# Nanobody replacements against a Streptobacillus felis toxin 50 domain

The target was a bacterial toxin 50 domain-containing protein from Streptobacillus felis, possibly one domain of a larger protein. Its site was a largely helical face mixing hydrophobic side chains with lysines and glutamates.

Target sequence: MRELSKKEVKIKYSKNEFNKLQKLDNKTKIRKIESVDSLESAKKFFLERVRPETINKMENGAITGVGYNGETYTIRDYSKMGDQPVTIDINGNGFSNNKIKFIKK

Starting nanobody, 117 residues: QVQLVESGGGLVQAGGSLRLSCAASGINFDFYIMAWYRQDPGKQRALVARILSSGEIDYDDSVKGRFTISRDNAKNTVHLQMNSLKPEDTAVYYCNAPELSNPRTYWGQGTQVTVSS

This is the structural model for those sequences.
Amino acid sequence: MRELSKKEVKIKYSKNEFNKLQKLDNKTKIRKIESVDSLESAKKFFLERVRPETINKMENGAITGVGYNGETYTIRDYSKMGDQPVTIDINGNGFSNNKIKFIKK
Amino acid sequence: QVQLVESGGGLVQAGGSLRLSCAASGINFDFYIMAWYRQDPGKQRALVARILSSGEIDYDDSVKGRFTISRDNAKNTVHLQMNSLKPEDTAVYYCNAPELSNPRTYWGQGTQVTVSS
């Protein structure tokens, strides 16, 4: 796999870029992103990395999209999560149930 | 209700220039990303350029240095200045804007760009 330029990192997201995020509770597969508006941050992260024609809302309320390297992103139905952080799950293209938790500062 | 309308396509000789425009309409539309995609027959639409509301820009490598994307948030418009056009740039170009509040996407009807050698 060729090494991506810095400018391609957001669009062609990889395990290498995932591994640069801060671990949550020292878990390798679970990372965190902190922001003032965690829901908005999660939606922005998702939109920046998915092919827009692949965005789909599932019956269970989750929103899915396919990245430019073929990985699948899933935003869980945050309307039913209470105080739980918004989570994006990533699978495929080297990802195996990796998670990003979006934490409110 | 969001509508995207592209304009500015046409026929141009290699080495020429075109300026594509996309006007978006809708009340309180949240345009986090505005983008231009191209579609070749039988292929998926491919990203050409995108610009975030922050001003951050991404270009496909094949157009860097030749194309410039810009946006006017007050008018809900996005433009693609296409310089040094090549026959390989021939395609239908689509304006795209995903909605942030409930992620979904909007596409224009497309504008044809044809570059003759």
């Amino acid at each position: 796999m060729r090494e991506l330029s810095k400018k391609e990192v957001k669009i062609k997201y990889s395990k290498n870029e995932f591994n640069k995020l801060q671990k949550l509770d020292n878990k390798t597969k679970i990372r965190k992103i902190e922001s003032v508006d965690s829901l908005e941050s999660a939606k922005k992260f998702f939109l920046e990395r998915v092919r827009p024609e692949t965005i789909n809302k599932m019956e269970n309320g989750a929103i899915t999209g396919v990245g430019y390297n073929g990985e699948t992103y899933t935003i869980r139905d945050y309307s039913k999560m209470g105080d739980q952080p918004v989570t994006i799950d990533i699978n495929g293209n080297g990802f195996s149930n990796n998670k990003i938790k979006f934490i409110k500062k | 209700q969001v509508q995207l309308v592209e304009s500015g396509g046409g026929l141009v000789q290699a080495g020429g220039s075109l300026r594509l425009s996309c006007a978006a309409s809708g009340i309180n539309f949240d345009f986090y990303i505005m983008a231009w995609y191209r579609q070749d027959p039988g292929k998926q639409r491919a990203l050409v350029a995108r610009i975030l509301s922050s001003g951050e820009i991404d270009y496909d490598d094949s157009v860097k240095g030749r194309f410039t994307i810009s946006r006017d948030n007050a008018k809900n418009t996005v433009h693609l200045q296409m310089n040094s056009l090549k026959p390989e740039d021939t395609a239908v170009y689509y304006c795209n804007a995903p909605e942030l509040s409930n992620p979904r996407t909007y596409w224009g009807q497309g504008t044809q760009v044809t570059v003759s050698s």

Numbering runs sequentially along each chain, without an antibody scheme. All structures and changes in binding were computed, and none was measured.

At the start, the binder's CDR3 lay across target K43, K44, L47 and P52, while CDR1 and CDR2 reached target E48. Binder framework residues Y37 and W107 rested on target P52. Each mutant was made from, and compared with, the best design so far, called the reference.

## CDR3 and the helical face

The predicted affinity conferred by P103→L in CDR3 exceeded that of the starting design. Proline had touched target K43 and I63. Leucine kept both and reached target F46, L47 and I75, although binder L100 lost contact with target L47. The longer side chain probably covered a hydrophobic patch that the compact proline ring could not. This mutant became the reference.

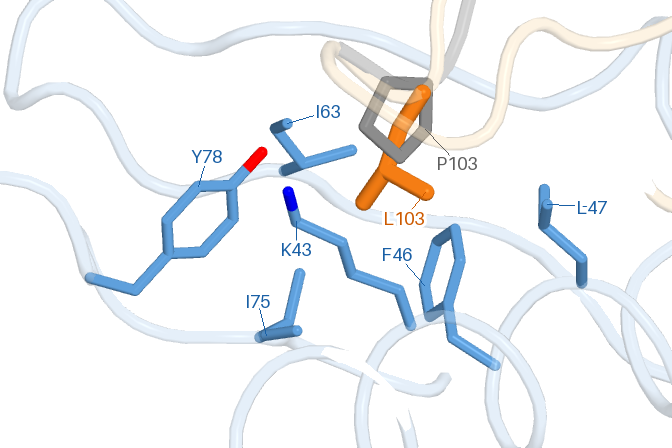
P103→L among target K43, F46, L47, I63 and I75, with the old side chain gray, the new one orange and target residues blue. These views use one predicted model apiece and draw its polar contacts as dashes; the text goes by what most predictions agree on, which may be fewer bonds.

The computed binding call for P98→L, L100→I and L103→V, all in CDR3, was a gain. L98 added target P52 to proline's contact with target L47. I100 exchanged target E40 and K43 for L47 while keeping K44, and V103 retained all of leucine's partners except I75. The pose shifted: binder Y32 left target K44 and E48, the backbone of binder N102 hydrogen-bonded to target K57, and binder R104 came near that same positively charged lysine. Aliphatic side chains closing around target L47 plausibly helped, though no single replacement could take the credit. All three were carried into the new reference.

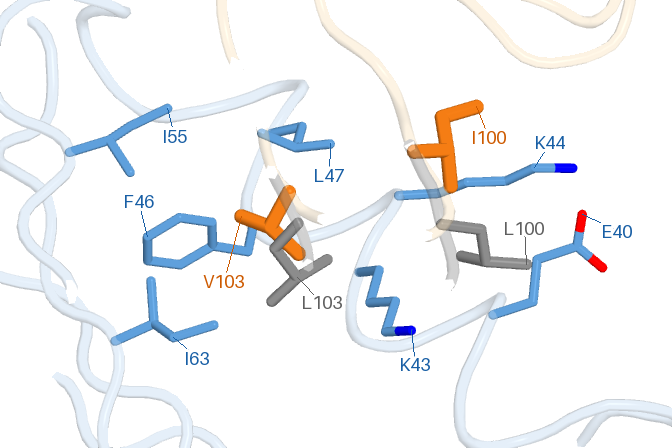
L103→V and L100→I beside target K43, K44, F46, L47 and I63.

## CDR2 and the neighboring CDR3 surface

Following R50→S and E56→R in CDR2 and N102→Y in CDR3, the binder was predicted to bind far more weakly. No reliable docking arrangement emerged. R50 had lain against target E48 and hydrogen-bonded to its backbone, a reach that serine would lack. E56 had no stable partner, and N102 had used its backbone to engage target K57. Losing the arginine was a plausible cause, but the replacements were not separated.

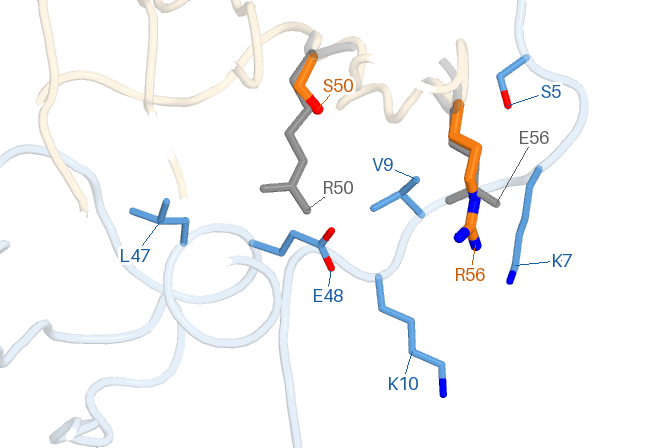
E56→R and R50→S overlaid on the reference pose, near target K7, K10, L47 and E48.

The modelled affinity conferred by I57→Q and D58→L in CDR2 trailed far behind that of the reference. I57 had only grazed target K7, and glutamine brushed the stretch from K6 to V9. D58 had no lasting contact, whereas leucine lay against target V9, K10 and I11. These added contacts did not account for the loss.

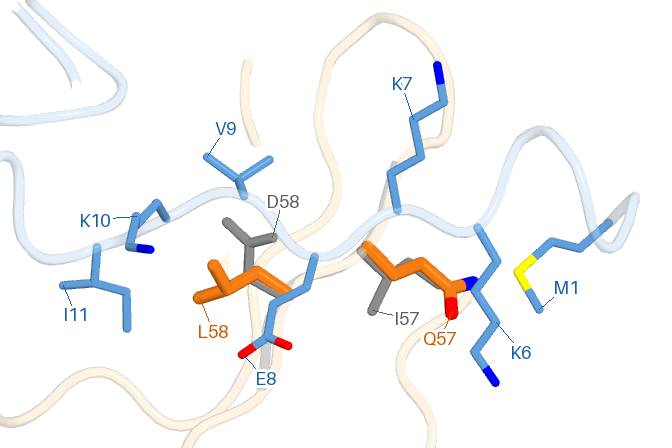
D58→L and I57→Q alongside target K6 through I11.

The predicted binding call for I100→L in CDR3 was a large loss. Both isomers contacted target K44 and L47, and binder N96 even gained packing against target P52, so the contacts offered no explanation. Isoleucine branches closer to the backbone than leucine does, which may have suited the local fit or loop shape in this reference.

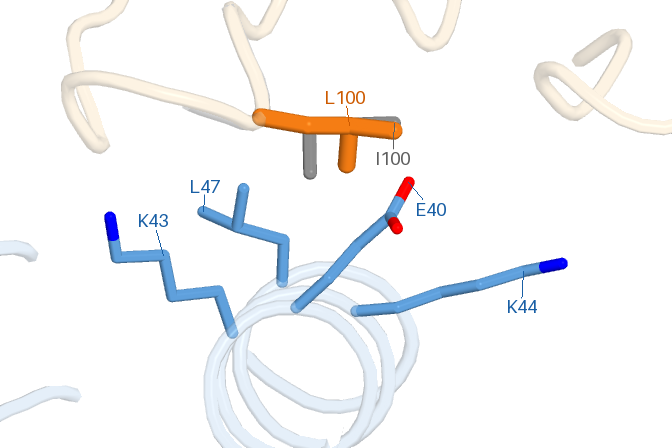
I100→L next to target E40, K43, K44 and L47.

Following I57→L in CDR2, the binder was expected to bind about as strongly as before. Leucine skimmed target L4 as well as K7, which isoleucine had also grazed. Exchanging isomers apparently mattered little at such a loosely engaged position, and I57 stayed.

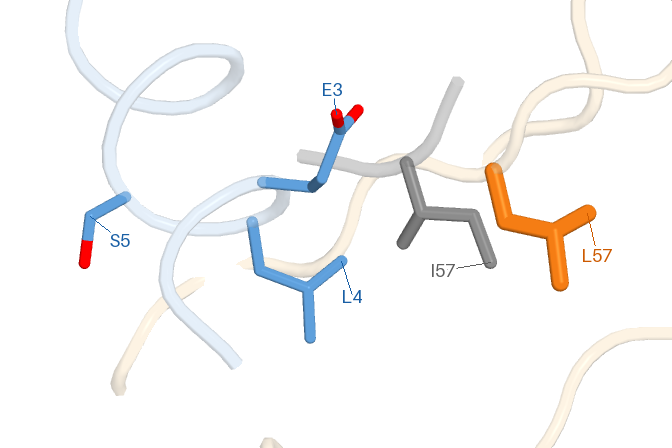
I57→L near target E3, L4 and S5.

The computed affinity conferred by L52→S in CDR2 fell below that of the reference. Leucine had rested against target E48, while serine only brushed K44 and E48. Binder D58 gained a hydrogen bond to the backbone of target I11, and binder E56 met target V9 but also approached the negative charge of E48. Lost cover over the glutamate's carbon chain, perhaps with added repulsion, could explain the decline.

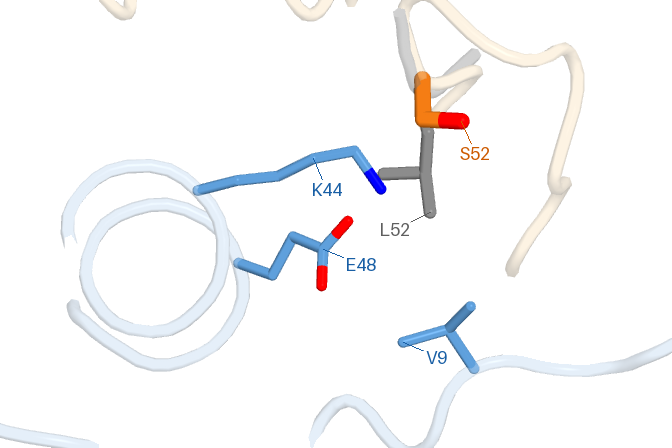
L52→S with target V9, K44 and E48.

The modelled binding call for I57→F in CDR2 was a loss. Where isoleucine had scarcely met target K7, phenylalanine lay against it and made backbone-to-backbone hydrogen bonds with K7 and V9. Elsewhere, binder I33, L47 and I100 gained contact with target E48, Y68 and K43, respectively. The ring may have been awkward to accommodate, but the contacts gave no clear reason.

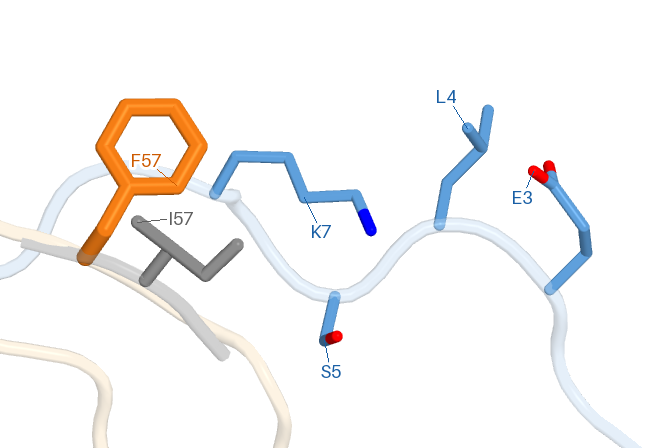
I57→F beside target E3, L4, S5 and K7.

## The flanks of CDR2 and CDR3

Following S101→R in CDR3, the binder was predicted to hold the target about as strongly as before. Both residues hydrogen-bonded to target K43 through their backbone, which probably explained why so different a side chain was tolerated. Binder V103 added a backbone hydrogen bond to target K57 without evident benefit, and S101 was retained.

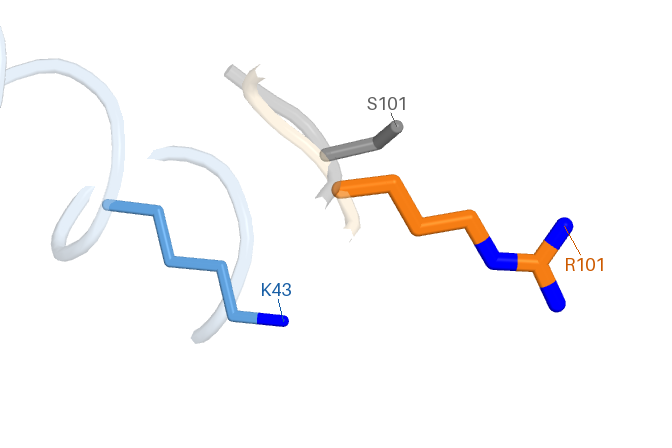
S101→R next to target K43.

The expected affinity conferred by D58→R in CDR2 trailed that of the reference. Arginine reached target I11, whereas aspartate had no consistent partner. It also placed a long, positive side chain by a lysine-rich stretch of the target, which may have cost more than the contact returned.

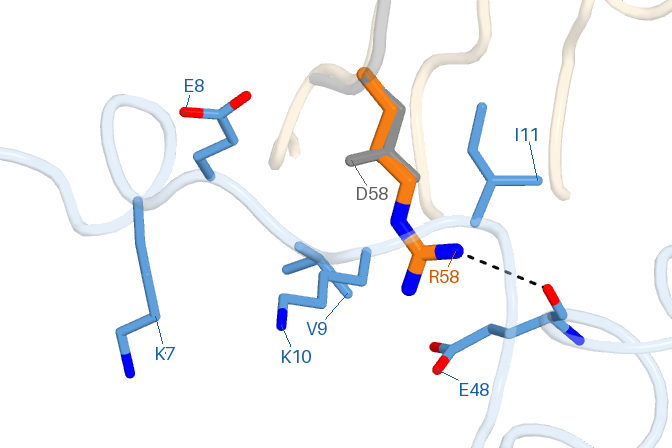
D58→R near target K7, V9, K10, I11 and E48.

The computed binding call for N96→M and N102→R in CDR3 was essentially no change. Methionine grazed target P52 as asparagine had, and R102 preserved the backbone hydrogen bond to target K57. In a shifted pose, binder I33 met target E48, binder I100 met target K43, and binder V103 traded target F46 for I55. Binder R104 also moved away from target K57. These differences may have offset one another, and neither replacement was kept.

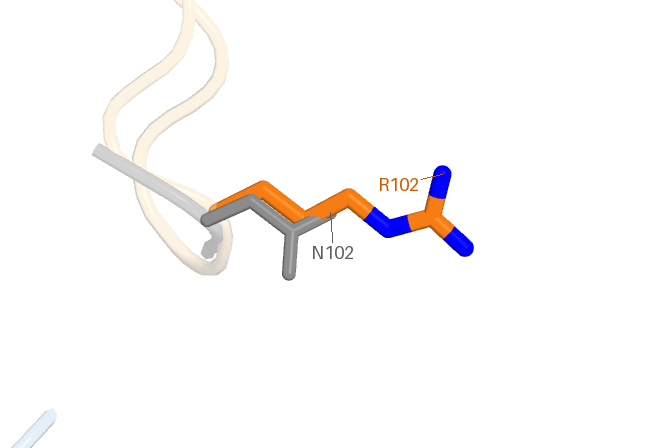
N102→R, with no target residue close enough to be drawn.

Following D58→N in CDR2, the binder's modelled binding was about as strong as before. Asparagine contacted target I11, which aspartate had not steadily done, and binder L47 in the framework met target Y68. The negative charge thus seemed dispensable when a small polar side chain remained. The reference kept D58.

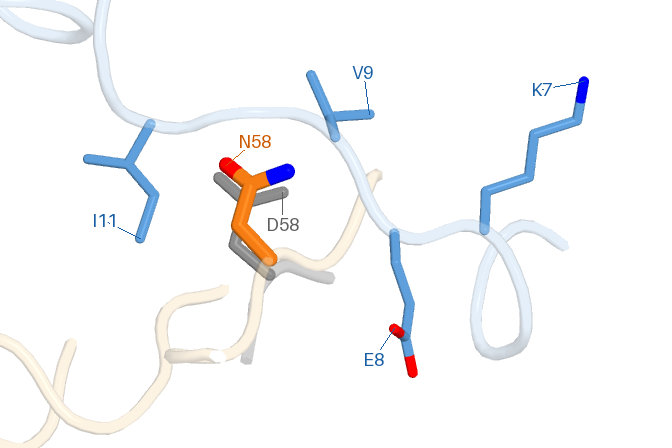
D58→N with target K7, E8, V9 and I11.

The predicted affinity conferred by D58→N in CDR2 with L98→F in CDR3 fell far short of that of the reference. The mutant could not be placed on the target with confidence. Because D58→N alone had been neutral, suspicion fell on phenylalanine. L98 had fitted against target L47 and P52, where a larger, rigid ring probably lacked room.

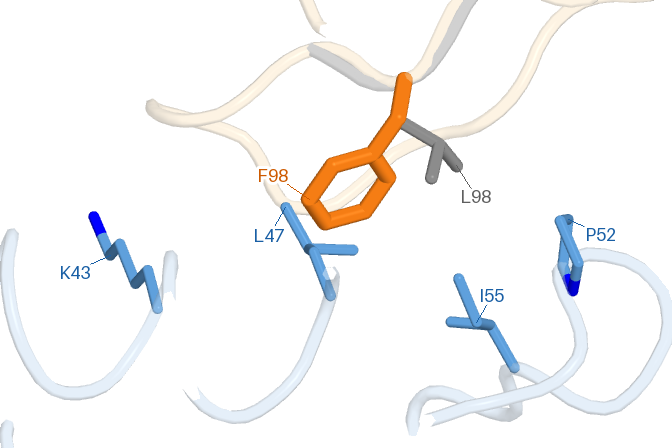
L98→F overlaid on the reference pose, among target K43, L47, P52 and I55.

The modelled binding call for S101→E and N102→I in CDR3 was a large loss. The complex had no dependable geometry from which to read new contacts. The original residues had made backbone hydrogen bonds to target K43 and K57, respectively. Although arginine had been tolerated at each position, this pair may have disturbed the loop shape presenting those bonds.

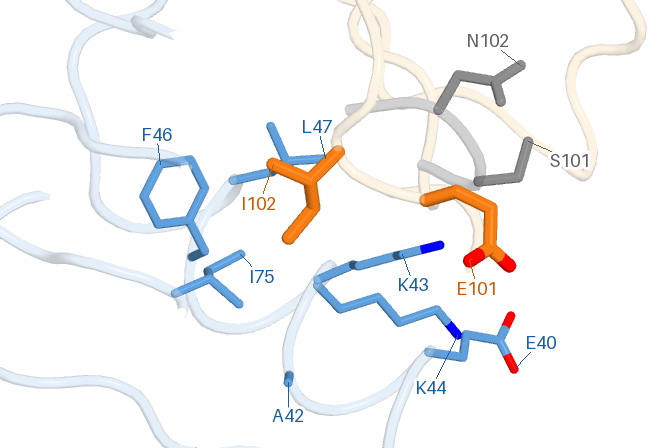
N102→I and S101→E overlaid on the reference pose, near target E40, K43, K44 and F46.

Following I57→V and Y59→G in CDR2 and S101→F in CDR3, the binder was expected to bind far more weakly. Its placement was again uncertain. I57 had brushed target K7, Y59 had no stable partner, and the S101 backbone had bonded to target K43. Glycine might have loosened CDR2, or phenylalanine disturbed CDR3, but their effects could not be distinguished.

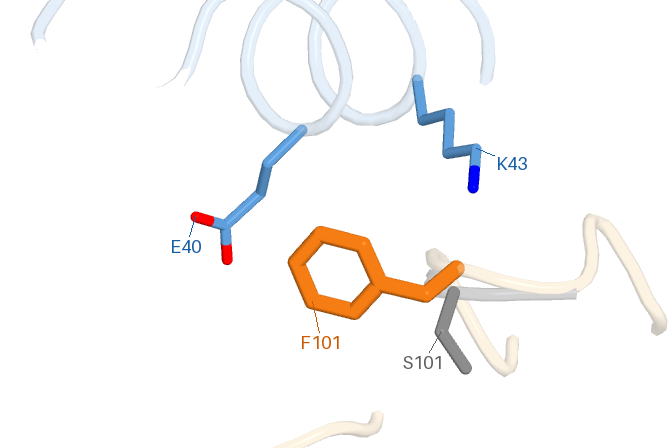
S101→F overlaid on the reference pose, beside target E40 and K43.

The computed affinity conferred by G55→L, I57→V and Y59→R in CDR2 was lower than that of the reference. None of the new residues held a target contact, and only I57 had made even a glancing one before. The pose shifted, and binder V103 gained a backbone hydrogen bond to target K57. The cost was probably indirect, perhaps through the shape of CDR2.

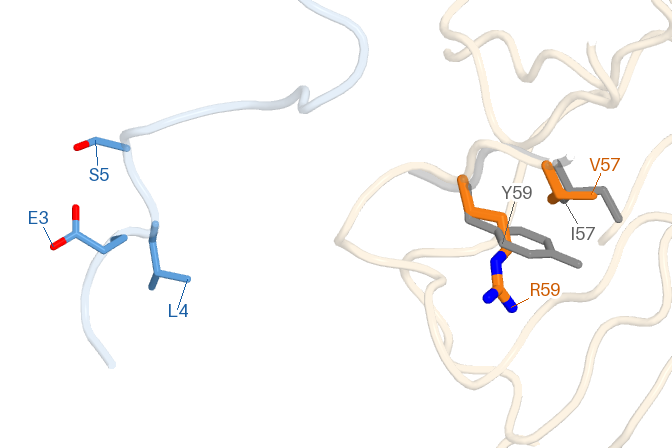
I57→V and Y59→R near target E3, L4 and S5.

The predicted binding call for R104→A and T105→A in CDR3 was a gain. R104 had held its positive charge near target K57, whereas alanine merely grazed that lysine. A105 brushed target P52, as threonine had, and also I55, and the pose shifted. Relief of repulsion was plausible, but the N96→M and N102→R mutant had also separated those charges without benefit, so reduced bulk may have mattered too. Both replacements entered the reference.

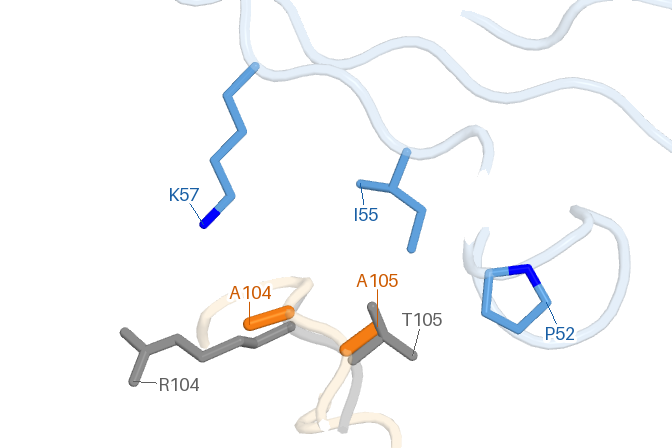
T105→A and R104→A beside target P52, I55 and K57.

## The assembled interface

That mutant was the best overall, with a confidently modelled interface and far stronger predicted binding than the start. It differed from the starting nanobody by P98→L, L100→I, P103→V, R104→A and T105→A, all in CDR3.

Final sequence: QVQLVESGGGLVQAGGSLRLSCAASGINFDFYIMAWYRQDPGKQRALVARILSSGEIDYDDSVKGRFTISRDNAKNTVHLQMNSLKPEDTAVYYCNALEISNVAAYWGQGTQVTVSS

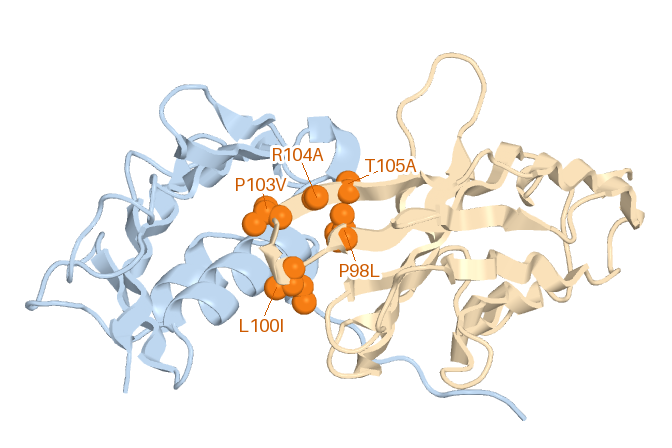
The whole final complex, with the target pale blue, the binder pale orange and side chains that differ from the start as orange spheres.

## What this target wanted from a binder

The predictions favored aliphatic side chains gathered around target L47. Binder L98 bridged it to target P52, binder I100 joined it to target K44, and binder V103 covered it along with target K43, F46 and I63. Backbone hydrogen bonds from binder S101 and N102 engaged target K43 and K57, and small, uncharged residues were favored as a pair at binder positions 104 and 105.

Around this center, binder R50 and L52 covered target E48, with leucine preferred to serine at 52. Binder I33 touched target L47, while binder L47 and D58 met target I11. Binder Y37 and W107 supplied aromatic packing on target P52, and Y37 hydrogen-bonded to target Y68. These framework positions and I33 were never varied.

On the binder, the predictions argued against leucine at 100, phenylalanine at 57 and probably at 98, and arginine at 58, where a small polar residue sufficed. Extra contacts with the target's N-terminal stretch brought no predicted gain. What the models favored was a close hydrophobic fit between CDR3 and the helical face.